The binder covered a largely helical surface of an HPt domain-containing protein from Cloacibacillus evryensis, where exposed hydrophobic side chains lay among acidic and basic ones. All structures and binding effects described here, however plausible, were computed rather than measured.

Target sequence: MNINRLQQAGIDYKGGLARFLGDQELYEMVLMAFLTDDNLEKARLALGRGDREALFSCAHELKGSSGNSNMTGLYAASCELVSLLRGGADIGGAETAAGFARFEKAYTAAREGIKEASEA

Starting binder, a 92-residue minibinder: NKALKFLIKILKKKKKGGSGKIYEILESLDPDILKDIAEVIESGTFTLEALVKILRKHKDSITPIQIWGLLNFFYIINDDDDDDFERLRRAQ

The predicted pose of the binder on its target:
Amino acid sequence: MNINRLQQAGIDYKGGLARFLGDQELYEMVLMAFLTDDNLEKARLALGRGDREALFSCAHELKGSSGNSNMTGLYAASCELVSLLRGGADIGGAETAAGFARFEKAYTAAREGIKEASEA
Amino acid sequence: NKALKFLIKILKKKKKGGSGKIYEILESLDPDILKDIAEVIESGTFTLEALVKILRKHKDSITPIQIWGLLNFFYIINDDDDDDFERLRRAQ
């Protein structure tokens, strides 16, 4: 994979590789596995129907998986959204909408970065 | 089968609520993978490193959706933030 492209997408490749015991093939399999994730779609639907618990669950799940895979950009955005919802932000409010937009941007950046980095 | 029941029991104790996908992923796993995970949980050594070693061992037989699901499973059962969901419910 193109490591510079991954770093531009908010993926700290060197740190992630270290967490995966220097196994480059396995770590890149983990990054490719992110492309199977459906939490952005589920989060968008949850926001649209005002389902606070479902939205929180999506952000919380991605906080965990992005943290374990060293996707630091998505991790930061996921943490922010978790904190907003944990702090009682209104599901239909401007703060939640802005937090979701940053979460979506980080998620999309990571997804596109992995796709482009895997193109030989 | 016995390892699968054990892992499902552990997952239910965390009260992650309603995630049918993680149960489906556990049910789809090769029994040898389930056994390896159950053993490290029972021995108290289920760390990210232990999971990585299991994934490395089974690299040829594991699918991307299973890998991503196991990372989520690992986070769920090792997360100390379980009361975040309870706070969210109470705040409604």

Each trial introduced mutations into the running best, initially the starting binder, and was compared with it.

## Trial 1

Mutating Lys59 to Glu and Leu88 to Met seemed to hurt predicted binding. From a binder loop, Lys59 had formed salt bridges with target Asp23 and Glu25 and packed against target Glu25 and Met29. Glutamate lost this packing and put a negative charge beside both carboxylates, a likely source of the penalty. Neither side chain at binder position 88 made steady contact. The running best was retained.

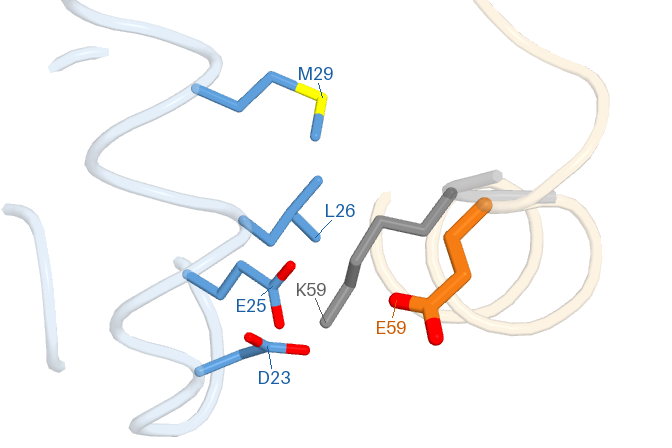
Lys59 to Glu near target Asp23, Glu25 and Met29, with the old side chain gray, the new one orange and target residues blue. Only one of the repeated predictions is pictured each time, with dashes for its possible hydrogen bonds; the discussion ignores those that don't recur across predictions.

## Trial 2

With Leu48 to Tyr and Phe74 to Trp, the binder was predicted to bind less tightly. In helix 4, tyrosine kept the leucine's packing on target Arg19 and Asn68 and added a hydrogen bond to the Asn68 backbone. In helix 5, tryptophan only grazed target Asn68, against which phenylalanine had packed. Binder Ile67 also lost contact with target Val30 and Ala33, so the larger rings may have shifted the fit. Neither was kept.

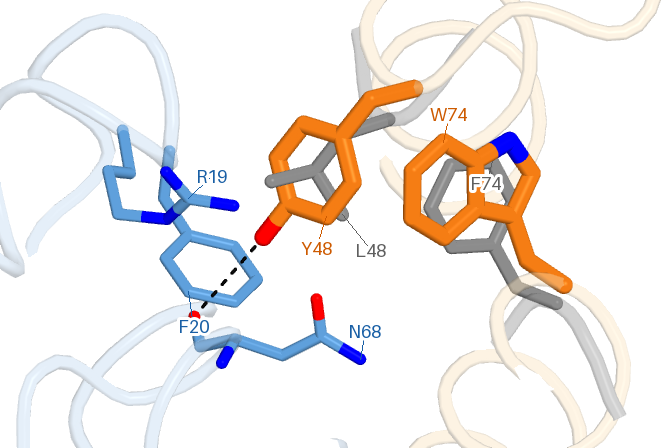
Leu48 to Tyr and Phe74 to Trp near target Arg19, Phe20 and Asn68.

## Trial 3

For Phe85 to Tyr and Arg89 to Lys, the prediction was probably no real difference in affinity. Neither original helix 6 residue had steadily touched the target. The tyrosine hydroxyl hydrogen-bonded to target Glu53, which the lysine scarcely reached. An exposed hydrogen bond may gain little over bonds to water. The running best stood.

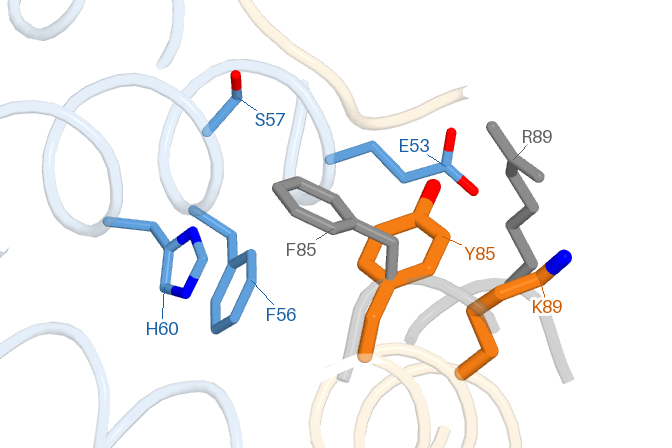
Phe85 to Tyr and Arg89 to Lys near target Glu53, Phe56, Ser57 and His60.

## Trial 4

Arg56 to Ser with Arg90 to Lys was neutral for predicted binding. Arg56, in helix 4, had packed on target Leu21 and formed a salt bridge with target Asp23. Serine replaced both contacts with a hydrogen bond to Asp23, suggesting that the long cationic side chain was dispensable. Binder position 90 stayed off the interface. The pair was not adopted.

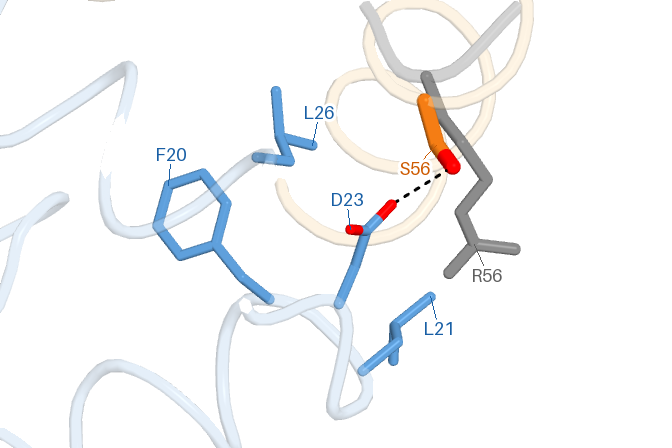
Arg56 to Ser near target Leu21, Asp23 and Leu26.

## Trial 5

Changing Val52 to Ile and Lys59 to His seemed to weaken modelled binding. Isoleucine preserved the valine's packing on target Phe20 and Leu21, whereas histidine retained none of the lysine's contacts. Binder Ile67 again lost target Val30 and Ala33. Position 59 was the likelier cause, although it was not isolated, and the running best remained.

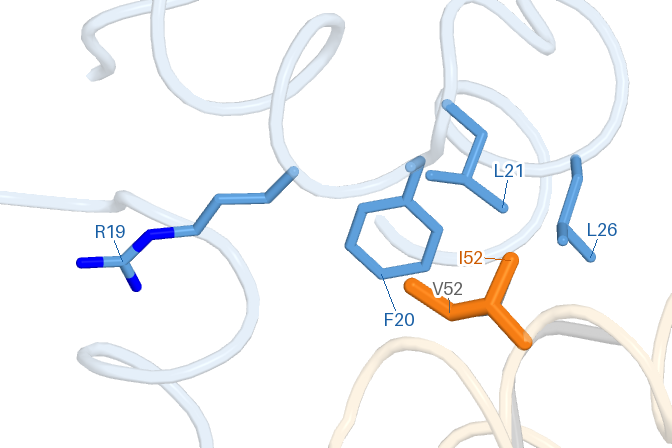
Val52 to Ile near target Phe20, Leu21 and Leu26.

## Trial 6

With Leu48 to Gln and Leu88 to Ile, the binder was predicted to bind more tightly. Glutamine exchanged packing on target Arg19 and Asn68 for a hydrogen bond to the Asn68 backbone. Isoleucine, unlike leucine or methionine, engaged target Arg52, Glu53, Phe56 and Leu85. Its branched side chain plausibly anchored helix 6 on the hydrophobic parts of that patch, but the two contributions could not be separated. This design became the running best.

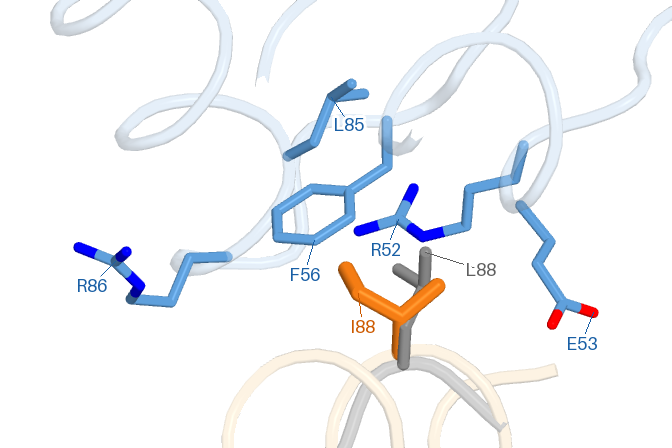
Leu88 to Ile near target Arg52, Glu53, Phe56 and Leu85.

## Trial 7

For Lys21 to Met and Lys59 to Ala, the calculations indicated a probable loss in affinity. Methionine, in helix 2, could not maintain the lysine's salt bridge with target Asp38. Alanine gave up the salt bridges and packing of Lys59, merely brushing target Met29. Either loss could have been responsible, and both lysines were retained.

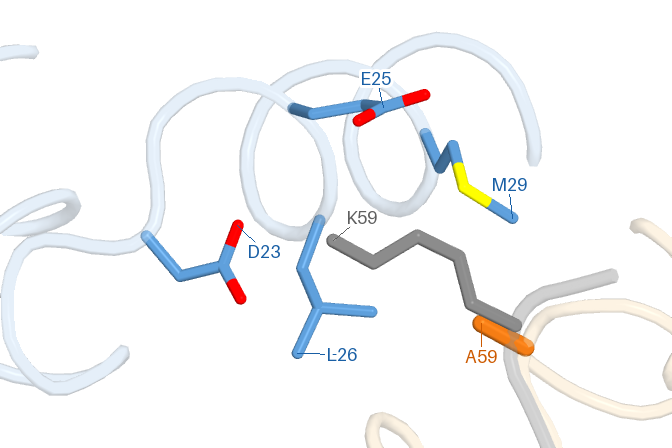
Lys59 to Ala near target Asp23, Glu25 and Met29.

## Trial 8

Gln48 to Lys with Arg56 to Lys was unfavorable for predicted binding. Lys48 kept the hydrogen bond to the backbone of target Asn68 but brought a positive charge close to target Arg19. Lys56 still paired with target Asp23, while losing the packing on target Leu21. Because serine had been tolerated at binder position 56, repulsion at position 48 was the better explanation. Neither mutation was kept.

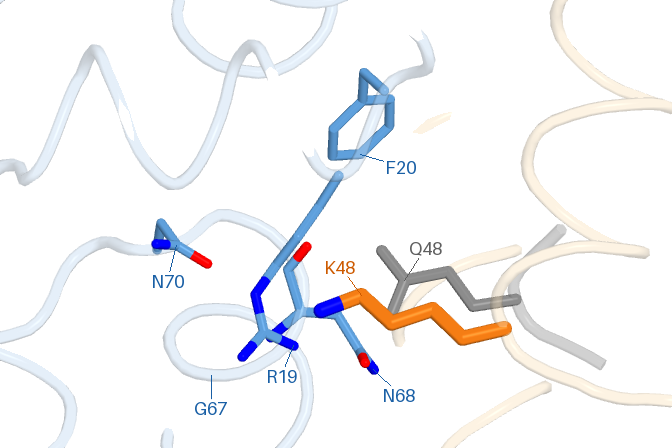
Gln48 to Lys near target Arg19, Phe20 and Asn68.

## Trial 9

The Gln48 to Ala and Ile65 to Leu mutations seemed to hurt computed binding. Alanine could not reach the backbone of target Asn68 and made no steady contact. In helix 5, leucine only skimmed target Thr36, on which isoleucine had packed. Both lost contacts may have contributed. The running best was unchanged.

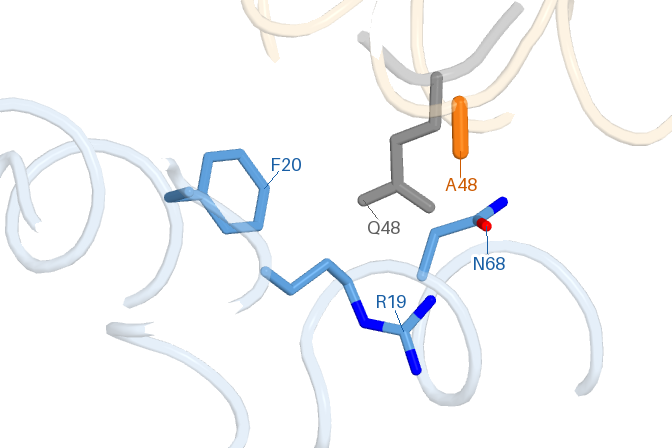
Gln48 to Ala near target Arg19, Phe20 and Asn68.

## Trial 10

With Pro64 to Tyr and Tyr75 to Ala, the binder appeared in the model to bind more tightly. Proline had touched only target Ala33, whereas tyrosine also covered target Met29 and Met32, whose flexible, nonpolar side chains suit an aromatic ring. Further along helix 5, alanine still packed on target Gly64 but gave up the old tyrosine's packing and hydrogen bond with target His60. The broader hydrophobic contact offered a plausible explanation, although relief of crowding at position 75 may also have helped. Both mutations entered the running best.

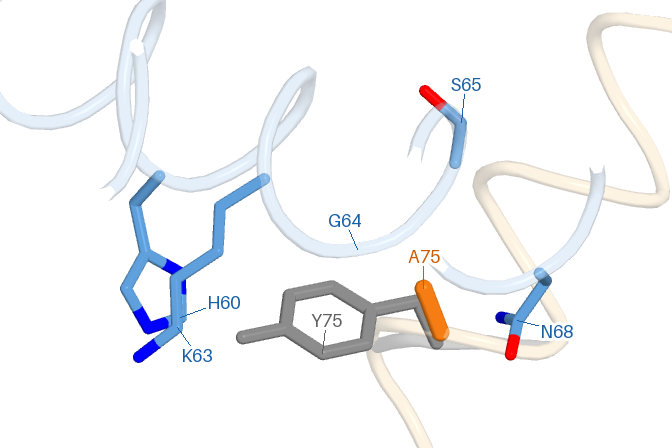
Tyr75 to Ala near target His60, Lys63 and Gly64.

## Trial 11

Phe85 to Tyr with Ala91 to Leu probably made no real difference to predicted affinity. Binder Phe85 by now packed on target Phe56. Tyrosine extended this to target Ser57 and His60, with a hydrogen bond to the histidine, while Leu91 remained peripheral. The added contacts did not explain the unchanged outcome, and the pair was not adopted.

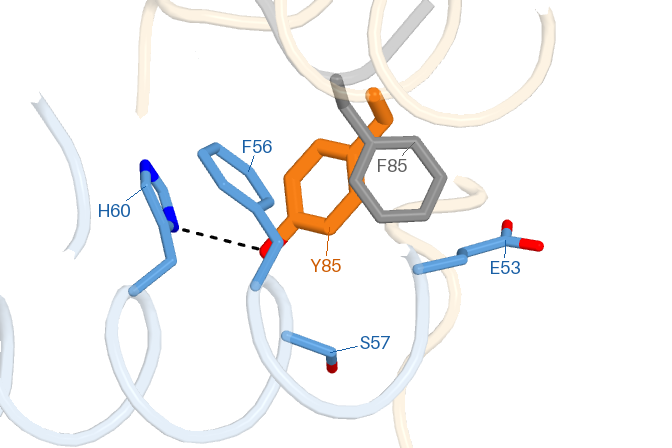
Phe85 to Tyr near target Phe56, Ser57 and His60.

## Trial 12

Tyr64 to Glu with Gln92 to Leu was computed to be unfavorable for binding. Glutamate still touched target Met32 and Ala33 but lost target Met29, and it placed a charge on a nonpolar surface. The terminal leucine packed on target Arg52 as glutamine had. This pointed to the value of the ring at position 64, which was retained along with Gln92.

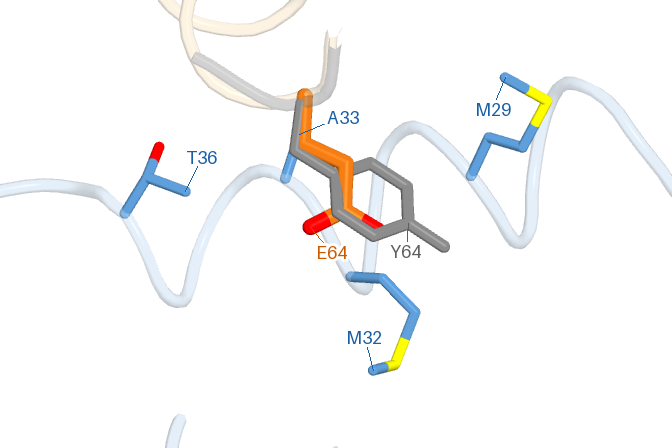
Tyr64 to Glu near target Met29, Met32 and Ala33.

## Trial 13

Mutating Gly17 to Ile and Leu71 to Val seemed to leave predicted binding unchanged. In a loop where glycine had hardly touched the target, isoleucine packed on target Glu53 and Ser57, and its backbone hydrogen-bonded to Ser57. The shorter valine, in helix 5, exchanged contact with target Val30 for target Ser65. Gains and losses may have balanced, or both may have been small. Neither mutation was carried forward.

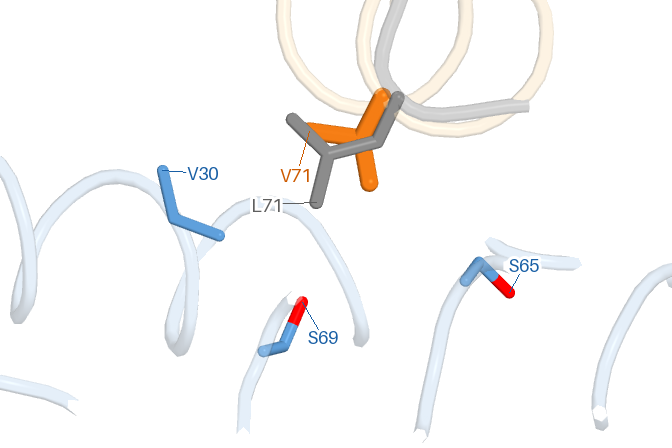
Leu71 to Val near target Val30, Ser65 and Ser69.

## Trial 14

With Gly17 to Ile and Phe85 to Tyr, the binder was predicted to bind about as tightly. Ile17 again contacted target Glu53 and Ser57, and Tyr85 added packing and a hydrogen bond to target His60. Contacts along this edge apparently contributed little, and the running best stood.

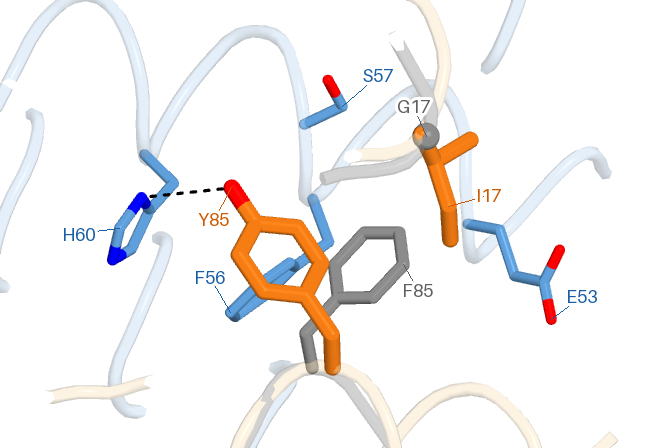
Gly17 to Ile and Phe85 to Tyr near target Glu53, Phe56, Ser57 and His60.

## Trial 15

For Arg56 to Ser and Phe85 to Tyr, the modelled affinity was probably no different. Serine again replaced the arginine's contacts with a hydrogen bond to target Asp23. Tyrosine packed on target Arg86 instead of Phe56, suggesting that this ring had no strongly preferred seat. The running best was kept.

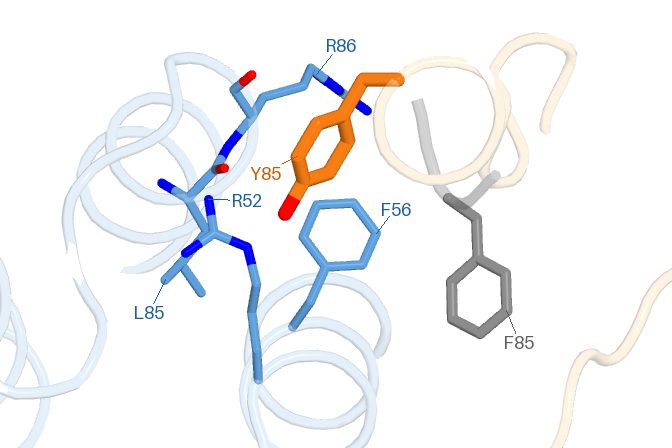
Phe85 to Tyr near target Phe56, Leu85 and Arg86, with the old binder superposed on the new pose.

## Trial 16

Leu71 to Val with Phe85 to Tyr was neutral for computed binding. Valine again moved from target Val30 to Ser65, while tyrosine contacted target Arg86 as well as Phe56. Both positions seemed to accept conservative substitution, but neither mutation was adopted.

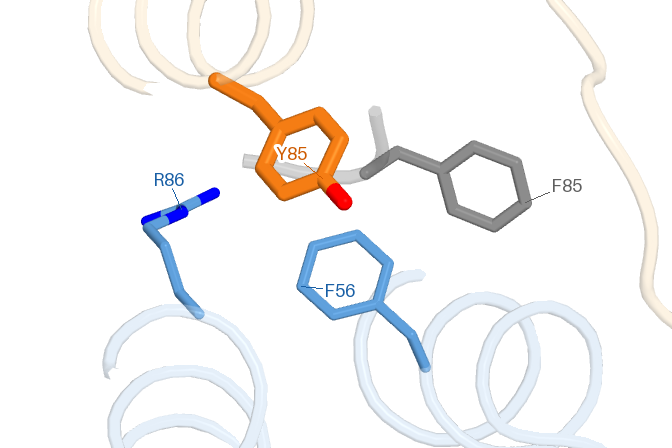
Phe85 to Tyr near target Phe56 and Arg86, with the old binder superposed on the new pose.

## Trial 17

The Gly17 to Thr and Arg56 to Tyr mutations seemed to have no effect on predicted binding. Threonine made no steady contact. Tyrosine lost the arginine's salt bridge and packing, lying only loosely against target Asp23 and Leu26. This again suggested that little depended on Arg56. The running best remained.

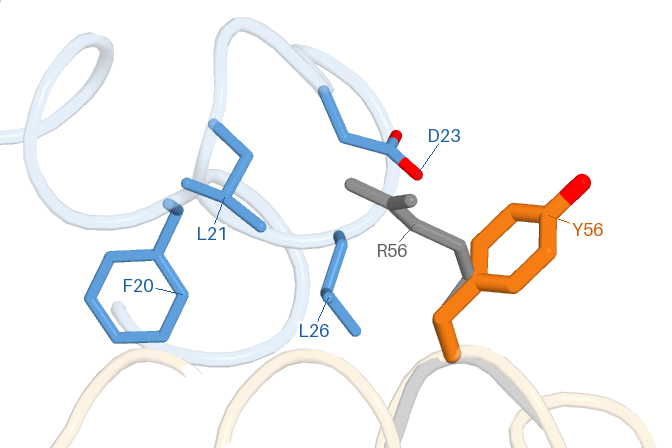
Arg56 to Tyr near target Leu21, Asp23 and Leu26.

## Trial 18

With Gly17 to Glu and Lys59 to Leu, the binder was expected to bind about as tightly. Glu17 approached the like-charged target Glu53 without evident cost. Leucine lost both salt bridges but preserved the packing on target Glu25 and Met29, which glutamate, histidine and alanine had all lost. The aliphatic portion of Lys59 therefore seemed more important than its charge. The pair was not kept.

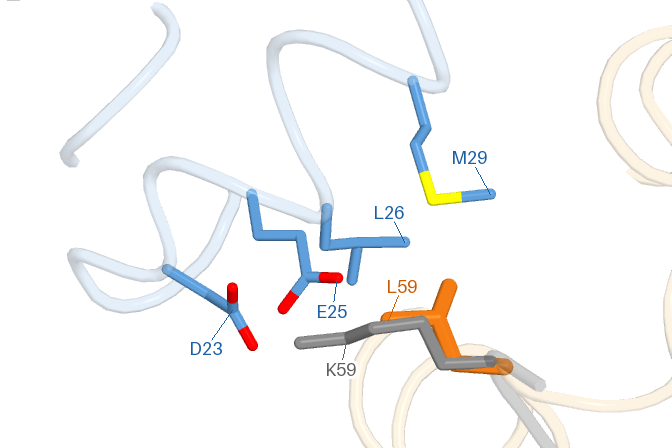
Lys59 to Leu near target Asp23, Glu25 and Met29.

## Trial 19

For Ile65 to Thr and Leu71 to Lys, the prediction was a probable loss in affinity. Threonine, like leucine earlier, largely lost contact with target Thr36. Lysine kept the packing on target Val30 and hydrogen-bonded to target Asn68, Ser69 and the Ser65 backbone. These bonds may not have repaid the cost of removing a charged group from water, although the loss at binder position 65 could also have been responsible. Neither mutation was retained.

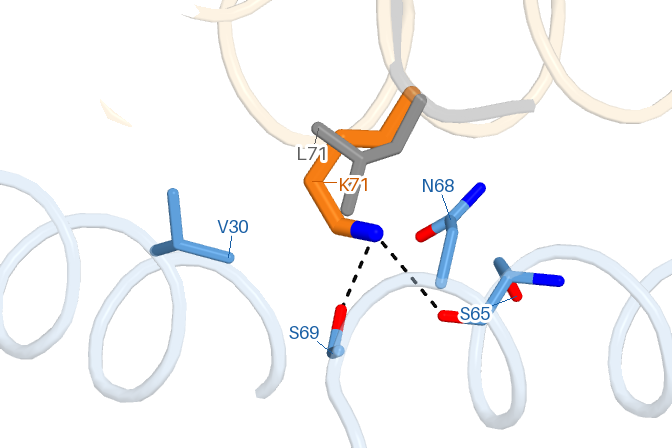
Leu71 to Lys near target Val30, Ser65, Asn68 and Ser69.

## The final design and the target's preferences

The best design overall came from trial 10 and carried Leu48 to Gln, Pro64 to Tyr, Tyr75 to Ala and Leu88 to Ile. It was predicted to bind far better than the starting binder, with a confidently modelled interface.

Final sequence: NKALKFLIKILKKKKKGGSGKIYEILESLDPDILKDIAEVIESGTFTQEALVKILRKHKDSITYIQIWGLLNFFAIINDDDDDDFERIRRAQ

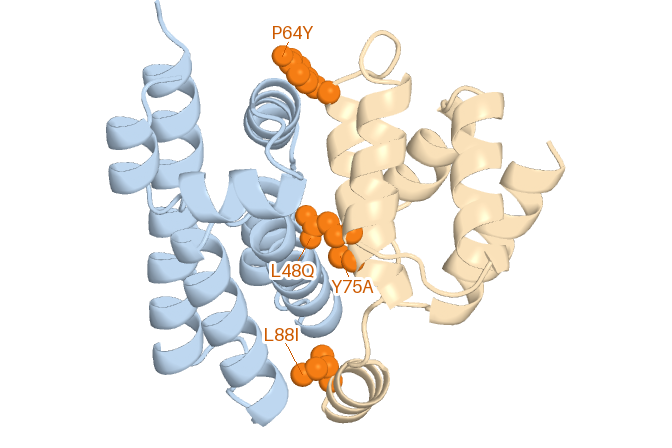
The final complex, with the target pale blue, the binder pale orange and side chains that differ from the start shown as orange spheres.

The predictions favored nonpolar coverage of the target surface from Met29 to Thr36. Helix 5 supplied it through an aromatic residue at 64, isoleucines at 65 and 67, Trp68 and an aliphatic residue at 71, with alanine sufficient at 75 against target Gly64. On either side, binder Val52 packed on target Phe20 and Leu21, and Ile88 on target Phe56 and Leu85. Binder position 59 favored a side chain able to pack on target Glu25 and Met29, either lysine or leucine. Position 48 favored glutamine, which in the final model hydrogen-bonded to both target Arg19 and the Asn68 backbone. Binder positions 17, 56 and 85 tolerated substitution without a predicted gain.

The predictions argued against acidic residues at binder positions 59 and 64, lysine at 48 or 71, large or very small side chains at 48, and loosening the contact with target Thr36. Since every trial paired two mutations, these preferences were inferences. Overall, they favored well-seated hydrophobic packing and avoidance of misplaced charge over simply adding hydrogen bonds.